# Side-Chain Changes in a Helical Minibinder Against a Bacterial TerB Family Protein

## Target and starting complex

The target is a TerB family tellurite resistance protein from Bacteria; the sequence used may be one domain of it. The binder is a minibinder of 69 residues. Every structure here, and every verdict on whether a change strengthens, weakens or preserves binding, is computed, not measured.

Target sequence: MFLNKLSNNEKNAFLELAHYIARSDNDFSDKQKAIIQTYCLEMQINNIDFNQSSFEIKSVLENFKTENSQKIILLELMALVYSDNILHDKERDVLNQIIEIFNFNPALLNVYSEWTKSILAITAQGQALLEL

Starting binder sequence: SSPAARARARRRRVKPVFAHANRRISNFYDALLAYAKSEGSSEEELEGIRSAKRSSEASGQAVLDWLSL

Here is the predicted structure of the unmutated complex.
């Protein structure tokens, strides 16, 4: 939704981060794979073969230099982790780690979570309009 | 059945989806209020959010009422 506002360096870093969080709690689901492919289309970059052993979250997060970019990636990651309408414990832990590293108010996570759930509900409402 | 009856049936079928959206939106306003309080927002700013929540709930209920006709 907002990924086109990222720089090319930030887009590449976001793609790594998305792979990392998607794999944190469960098998990398088909829904999450589809969402990541949509991210690649939006950002106009190729998907990657993610290497877990070389991933360092603090190093990747250093690529996001502005508060706006930092909030964009946090909000977009929320959409990814709610793909099955459940925020799993390890995904929550990664999001909290990002909040802490960026020094954001922890209450922001719940704002983004509830906004994401509202967008999903409004999307379902849109599908229902087609049935009217 | 009649066209009117079929239209009512369609509205009744989708009503739970609209009710769910209303609940999620209200929960979003509650989260925003909690965030604003934790940031030290003034009572005027908090009342602005409460007012927006009430307006959203009223609008959402009006649509549910129409779907029930």
């Amino acid at each position: 939704m907002f990924l086109n506002k990222l720089s090319n360096n930030e887009k590449n870093a976001f793609l790594e981060l998305a792979h990392y969080i998607a794999r944190s709690d469960n098998d990398f689901s088909d829904k999450q794979k589809a969402i990541i492919q949509t991210y690649c289309l939006e950002m106009q970059i190729n998907n990657i073969d993610f290497n877990q052993s070389s991933f360092e979250i603090k190093s990747v997060l250093e690529n996001f230099k502005t508060e706006n970019s930092q909030k964009i990636i946090l909000l977009e990651l929320m959409a990814l982790v709610y793909s099955d309408n459940i925020l799993h414990d390890k995904e929550r832990d990664v999001l909290n780690q990002i909040i802490e590293i960026f020094n954001f108010n922890p209450a922001l996570l719940n704002v983004y979570s509830e906004w994401t759930k509202s967008i999903l509900a409004i999307t379902a409402q849109g599908q229902a309009l087609l049935e009217l | 059945s009649s066209p009117a009856a079929r239209a009512r049936a369609r509205r009744r079928r989708v009503k739970p989806v609209f009710a769910h959206a209303n609940r999620r939106i209200s929960n979003f306003y509650d989260a925003l209020l909690a965030y604003a309080k934790s940031e030290g927002s003034s009572e005027e700013e908090l009342e602005g959010i409460r007012s927006a929540k009430r307006s959203s709930e009223a609008s959402g209920q009006a649509v549910l009422d129409w779907l029930s006709l």

The modelled site lies mostly on target helices, from Ala107 to Glu131, with Asn105 and Leu132 in loops at its two ends. It is largely greasy, with alanines, leucines, Val111, Ile122 and Trp115, but it also carries charge at Glu114 and Lys117 and polar groups at Asn105, Ser118 and Gln125.

The binder covers it almost entirely with its first helix. Arg10 and Val14 lie near target Leu132, Val17 and Phe18 near Gln125 and Ala128, Ala21 and Arg24 at the center, and Phe28, Ala31 and Tyr35 toward Asn105. Ser38 and Glu39 each hydrogen-bond to Asn105. In each section below, a mutant is compared with the parent, the best design so far.

## 1. Arginine 24 to isoleucine, tyrosine 35 to leucine

Both changes fall on the first helix. In the parent, Arg24 forms a salt bridge with target Glu114, packs against Lys117, Ser118 and Ala121, and makes a backbone hydrogen bond to Ser118. Tyr35 packs against Asn105, Ala107, Leu108 and Val111.

The double substitution is predicted to reduce affinity for the target greatly, and the parent is kept. The model no longer places the binder with confidence, so there are no new contacts to read. Isoleucine has no charge to offer Glu114, which probably contributes, but the two changes cannot be separated.

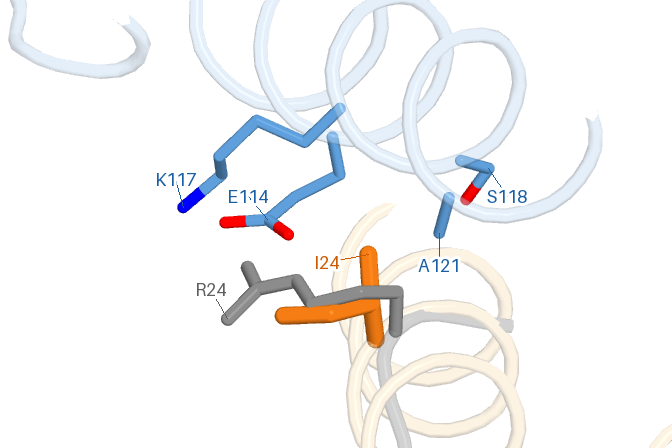
Close-up of the arginine 24 to isoleucine change, with the old side chain in gray, the new one in orange and target residues Glu114, Lys117, Ser118 and Ala121 in blue. Only one of the repeated predictions is pictured each time, with dashes for its possible hydrogen bonds; the text follows the consensus of the predictions, so the two can differ.

## 2. Leucine 46 to glutamine, alanine 52 to glycine

These changes are on the second helix, where neither Leu46 nor Ala52 has a steady contact with the target.

Versus the parent, this mutant is probably the stronger binder, and it becomes the new parent. Gln46 and Gly52 do not reach the target steadily either, so the contacts do not explain the predicted gain, nor show which change matters.

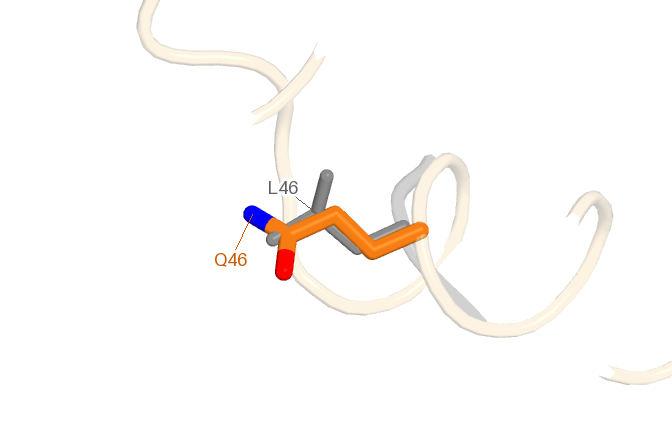
Close-up of the leucine 46 to glutamine change, with no target residue near enough to be drawn.

## 3. Phenylalanine 18 to lysine, phenylalanine 28 to alanine

Two aromatic residues of the first helix change together. Phe18 packs against target Gln125 and Leu129, and Phe28 against Glu114 and Trp115.

The mutant is predicted to associate far less readily than the parent, which stays in place. No reliable binding arrangement emerges from the model. The pair gives up two aromatic side chains at once, a likely cause, though the shares of the two positions are unknown.

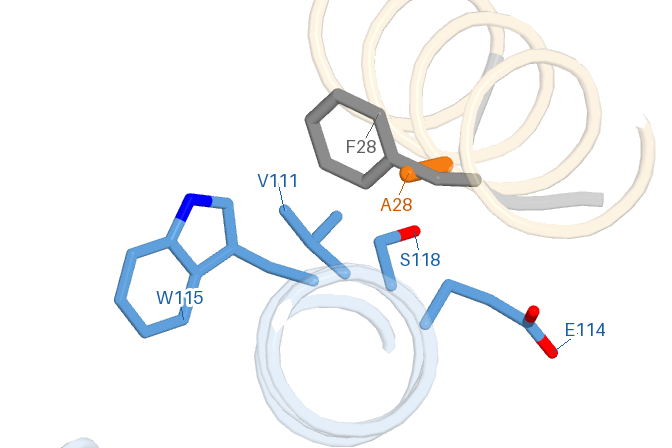
Close-up of the phenylalanine 28 to alanine change, with target residues Val111, Glu114, Trp115 and Ser118.

## 4. Asparagine 27 to glycine

Asn27, beside Phe28 on the first helix, makes only slight contact with target Glu114.

The substitution is predicted to reduce affinity for the target, and the parent is retained. Gly27 still grazes Glu114, while Val17, well away along the helix, no longer packs against Gln125. These small shifts do not clearly account for the result.

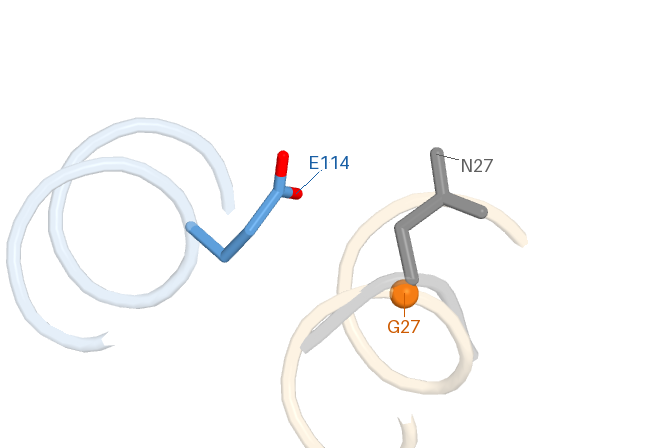
Close-up of the asparagine 27 to glycine change, with target residue Glu114.

## 5. Arginine 11 to asparagine

Arg11 sits near the start of the binder and has a light contact with target Leu132.

Versus the parent, the mutant is probably the weaker binder, and it is not carried forward. Asn11 touches Leu132 just as lightly. Nearby, Arg10 gains packing against Glu131 while Val14 loses its packing against Leu132. With one contact gained and one lost, the cause remains open.

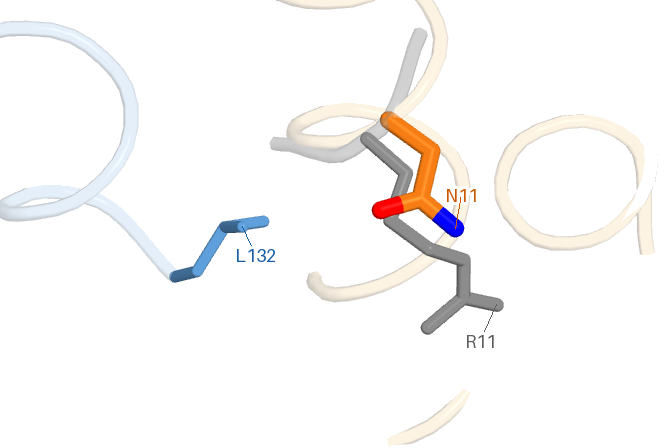
Close-up of the arginine 11 to asparagine change, with target residue Leu132.

## 6. Phenylalanine 28 to leucine

Here Phe28 changes alone. Its ring packs against target Glu114 and Trp115.

The mutant is predicted to associate about as readily as the parent, which is kept. Leu28 packs against the same two residues. Leu32 gains packing against Val111, while Val14 and Ile25 lose theirs against Leu132 and Ile122. Leucine is probably large and greasy enough to fill the place of the ring.

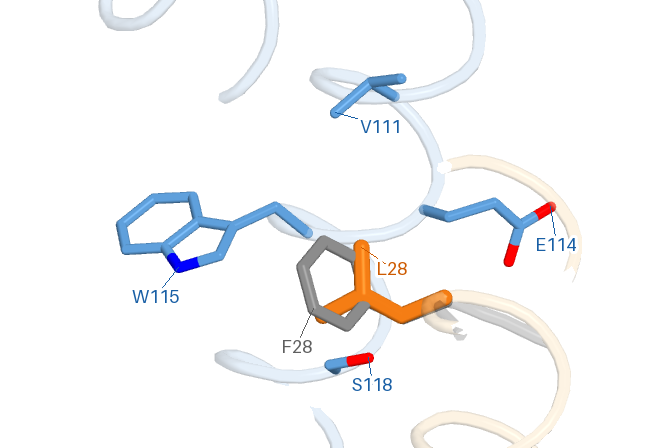
Close-up of the phenylalanine 28 to leucine change, with target residues Val111, Glu114, Trp115 and Ser118.

## 7. Alanine 21 to serine

Ala21, in the middle of the first helix, packs against target Ala121.

The substitution is predicted to enhance affinity for the target, and the mutant becomes the new parent. Ser21 keeps the packing against Ala121 and adds both packing and a hydrogen bond to Gln125. Val14 and Ile25 lose their packing against Leu132 and Ile122. A small polar side chain beside a polar glutamine may be what helps.

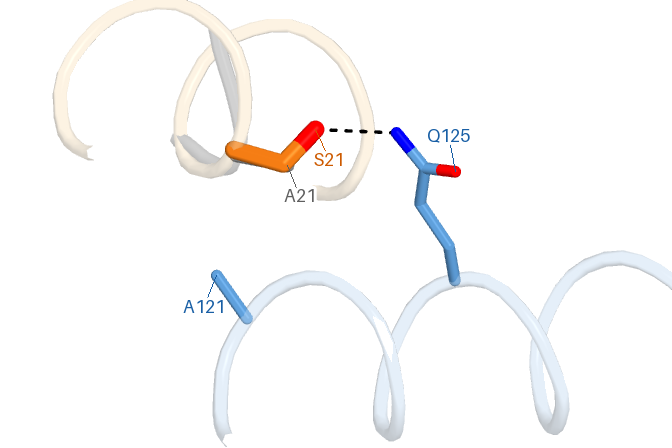
Close-up of the alanine 21 to serine change, with target residues Ala121 and Gln125.

## 8. Arginine 24 to lysine, glutamate 39 to glycine

Arg24 holds the salt bridge to target Glu114 and its packing against Lys117, Ser118 and Ala121. Glu39, near the end of the first helix, hydrogen-bonds to Asn105.

Versus the parent, the double mutant is probably much the weaker binder, and the parent stays. Lys24 keeps the backbone hydrogen bond to Ser118 and the packing against Ala121, but not the salt bridge. Gly39 only grazes Asn105. Lost polar contacts at both positions are a plausible reason, with neither change isolated.

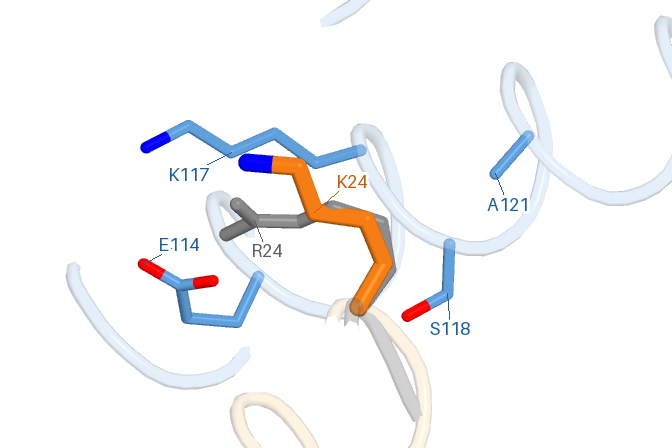
Close-up of the arginine 24 to lysine change, with target residues Glu114, Lys117, Ser118 and Ala121.

## 9. Phenylalanine 18 to threonine

Phe18 now changes by itself, from an aromatic ring packed against target Gln125 and Leu129 to a smaller, partly polar side chain.

The mutant is predicted to associate far less readily than the parent, which is retained. Thr18 hydrogen-bonds to Gln125 but no longer packs against Leu129. Ser21 loses its contacts with Gln125, though it and Ile25 now pack against Ile122. The new hydrogen bond apparently does not repay the lost aromatic surface.

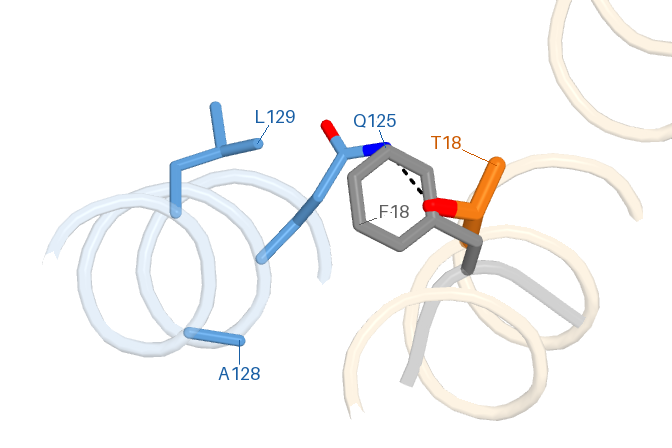
Close-up of the phenylalanine 18 to threonine change, with target residues Gln125, Ala128 and Leu129.

## 10. Asparagine 27 to aspartate, glutamate 39 to glutamine

Asn27 lightly touches target Glu114, and Glu39 hydrogen-bonds to Asn105. One change adds a negative charge and the other removes one.

The pair is predicted to reduce affinity for the target greatly, so the parent is unchanged. The model gives no dependable placement. Aspartate near Glu114 would bring like charges together, a possible factor, but the effects of the two changes remain entangled.

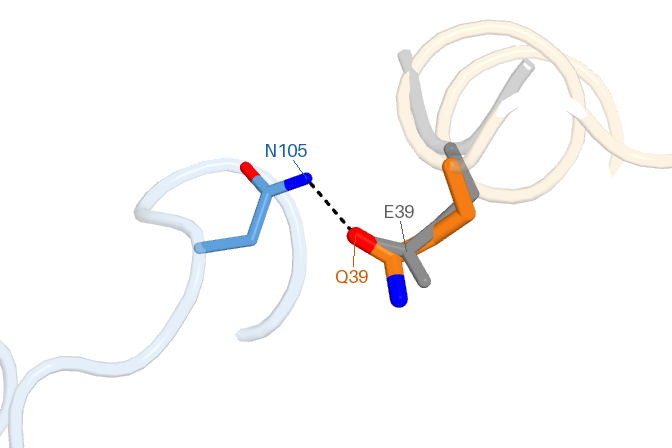
Close-up of the glutamate 39 to glutamine change, with target residue Asn105.

## 11. Phenylalanine 28 to tyrosine, leucine 32 to valine

Phe28 packs against target Glu114 and Trp115, while Leu32, one turn further along the helix, makes slight contact with Val111.

Versus the parent, the mutant is probably an equally good binder, and the parent is kept. Tyr28 and Val32 preserve these contacts, though Ser21 no longer packs against Gln125. Both replacements stay close in character to the originals, which likely explains the small effect.

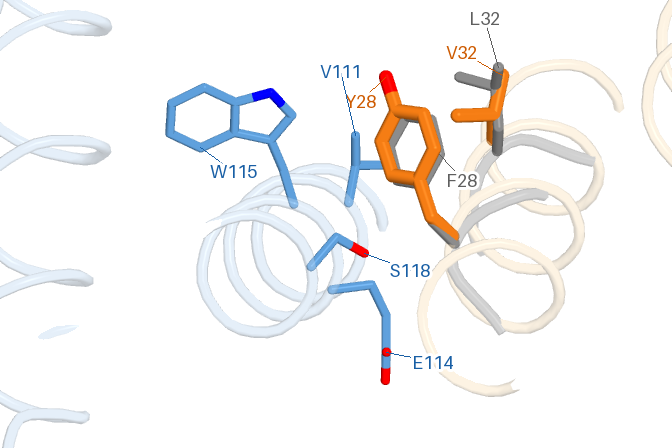
Close-up of the phenylalanine 28 to tyrosine and leucine 32 to valine changes, with target residues Val111, Glu114, Trp115 and Ser118.

## 12. Phenylalanine 18 to asparagine

The ring of Phe18, against target Gln125 and Leu129, is replaced by a small polar side chain.

The mutant is predicted to associate far less readily than the parent, which stays. Its placement on the target is uncertain, so no contacts can be compared. Asparagine lacks the greasy aromatic surface that Leu129 meets in the parent, the likely reason.

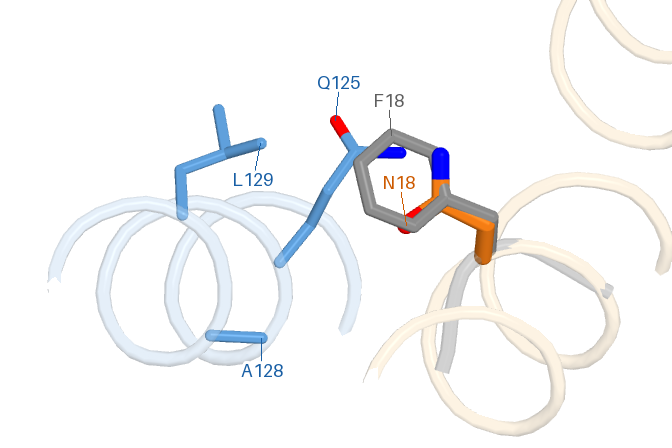
Close-up of the phenylalanine 18 to asparagine change, with target residues Gln125, Ala128 and Leu129.

## 13. Glutamate 39 to leucine

Glu39 changes alone, from a charged residue hydrogen-bonded to target Asn105 to a greasy one.

The substitution is predicted to reduce affinity for the target greatly, and the parent is kept. Leu39 merely brushes Asn105. Val14 gains packing against Leu132, and Val17 loses it against Gln125. Leucine cannot replace the hydrogen bond to a polar asparagine, which probably matters here.

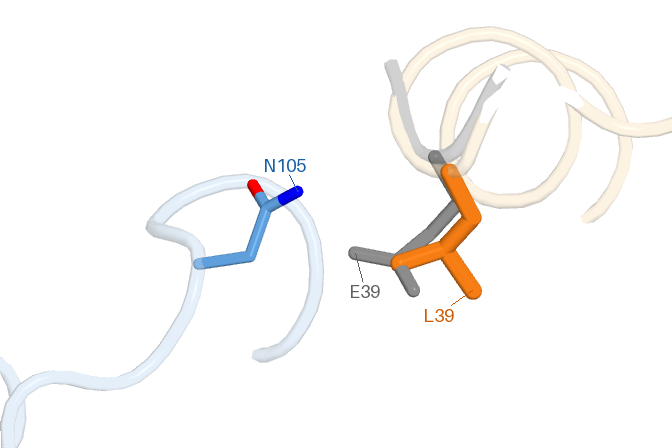
Close-up of the glutamate 39 to leucine change, with target residue Asn105.

## 14. Tyrosine 35 to phenylalanine

Tyr35 packs against target Asn105, Ala107, Leu108 and Val111. The change removes only its hydroxyl group.

Versus the parent, the mutant is probably an equally good binder, and the parent remains. Phe35 packs against the same four residues, which suggests that the aromatic ring does most of the work and the hydroxyl little.

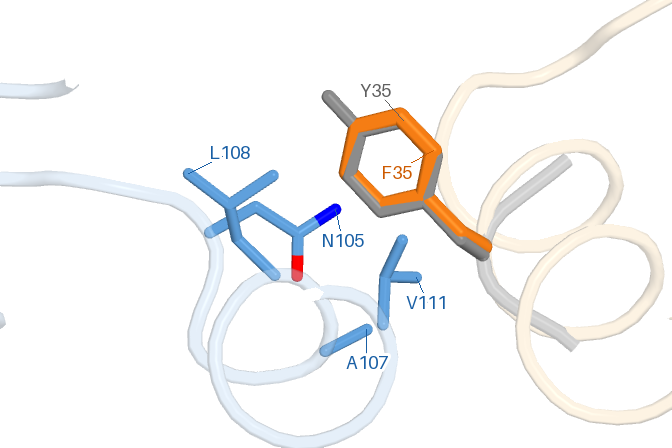
Close-up of the tyrosine 35 to phenylalanine change, with target residues Asn105, Ala107, Leu108 and Val111.

## 15. Phenylalanine 18 to methionine

Phe18 gives way to a side chain that is also greasy and fairly large, but flexible and not aromatic. The ring it replaces packs against target Gln125 and Leu129.

The mutant is predicted to associate far less readily than the parent, which is retained. Again the model does not settle on a trustworthy arrangement. Greasiness alone seems insufficient here, and the missing aromatic ring is the probable reason.

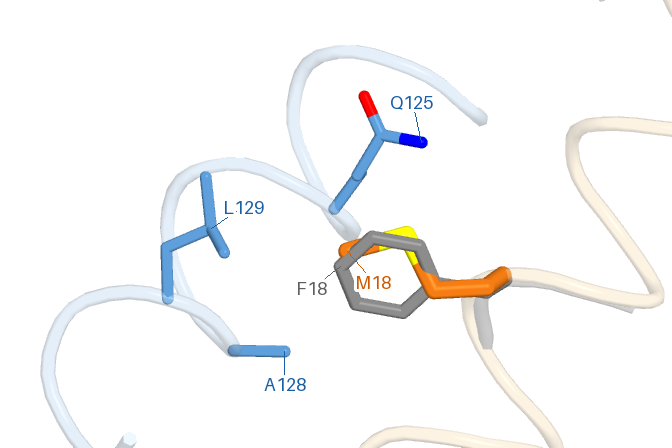
Close-up of the phenylalanine 18 to methionine change, with target residues Gln125, Ala128 and Leu129.

## 16. Serine 21 to alanine, isoleucine 25 to valine, aspartate 30 to serine

Three changes on the first helix come together. Ser21 packs against target Ala121 and Gln125 and hydrogen-bonds to Gln125. Ile25 lightly touches Ser118, and Asp30 has no steady contact.

The triple substitution is predicted to enhance affinity for the target, and this mutant becomes the parent. Ala21 keeps only the packing against Ala121, Val25 lightly touches Ser118 and Ile122, and Ser30 remains without steady contact. The contacts do not explain the gain, and no single change can be credited.

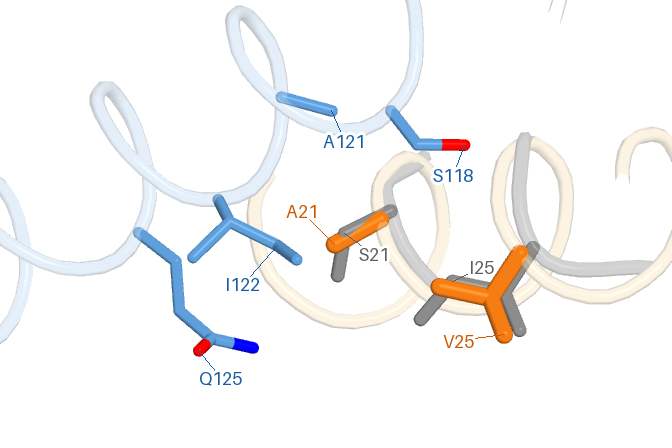
Close-up of the serine 21 to alanine and isoleucine 25 to valine changes, with target residues Ser118, Ala121, Ile122 and Gln125.

## The best design

The last mutant is the best design overall, and is predicted to bind far better than the starting one. It differs from the start at four positions: Gln46, Gly52, Val25 and Ser30. Position 21 is alanine again.

Final binder sequence: SSPAARARARRRRVKPVFAHANRRVSNFYSALLAYAKSEGSSEEEQEGIRSGKRSSEASGQAVLDWLSL

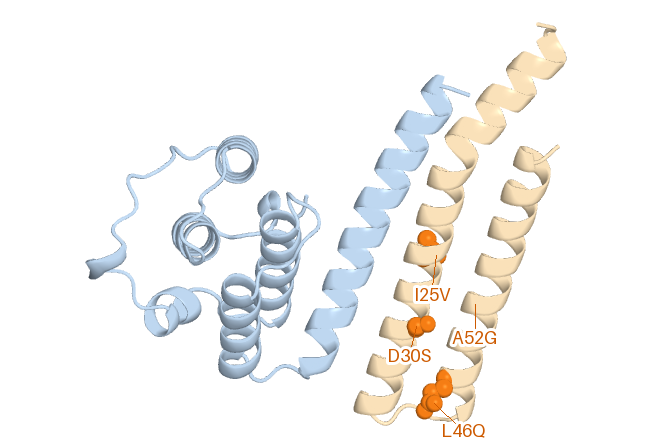
The whole final complex, with the target in pale blue, the binder in pale orange and the side chains that differ from the start as orange spheres.

## What this target wants from a binder

The predictions favor a first helix that sets aromatic and greasy side chains against the target's greasy surface, with polar or charged groups at a few fixed points.

Position 18 is the most demanding. It favors phenylalanine, facing target Gln125 and Leu129: threonine, asparagine and methionine each fare far worse alone, as does lysine in a pair. Position 28, facing Glu114 and Trp115, is more tolerant. Leucine does about as well as phenylalanine, and so does tyrosine when paired with a change at 32; alanine appears only in a poor pair. Position 35 favors an aromatic ring against Ala107, Leu108 and Val111, with or without a hydroxyl. Leucine there remains unresolved.

Position 24 favors arginine, which pairs with Glu114. Isoleucine and lysine both appear in much weaker mutants, but always beside another change. Position 39 favors glutamate, hydrogen-bonded to Asn105. Leucine alone is strongly disfavored, while glycine and glutamine are seen only in poor pairs.

Position 21 suits a small residue against Ala121. Serine is favored over alanine at first, yet alanine returns within the best design. Arginine at 11 and asparagine at 27 are worth keeping over the single alternatives tested alone, asparagine and glycine, although their contacts are slight.

Finally, changes away from the interface can matter. Those at 46 and 52 accompany a predicted gain that contacts do not explain. The predictions advise against trading the ring at 18 for anything smaller, polar or flexible, and against placing a greasy side chain opposite Asn105 at position 39.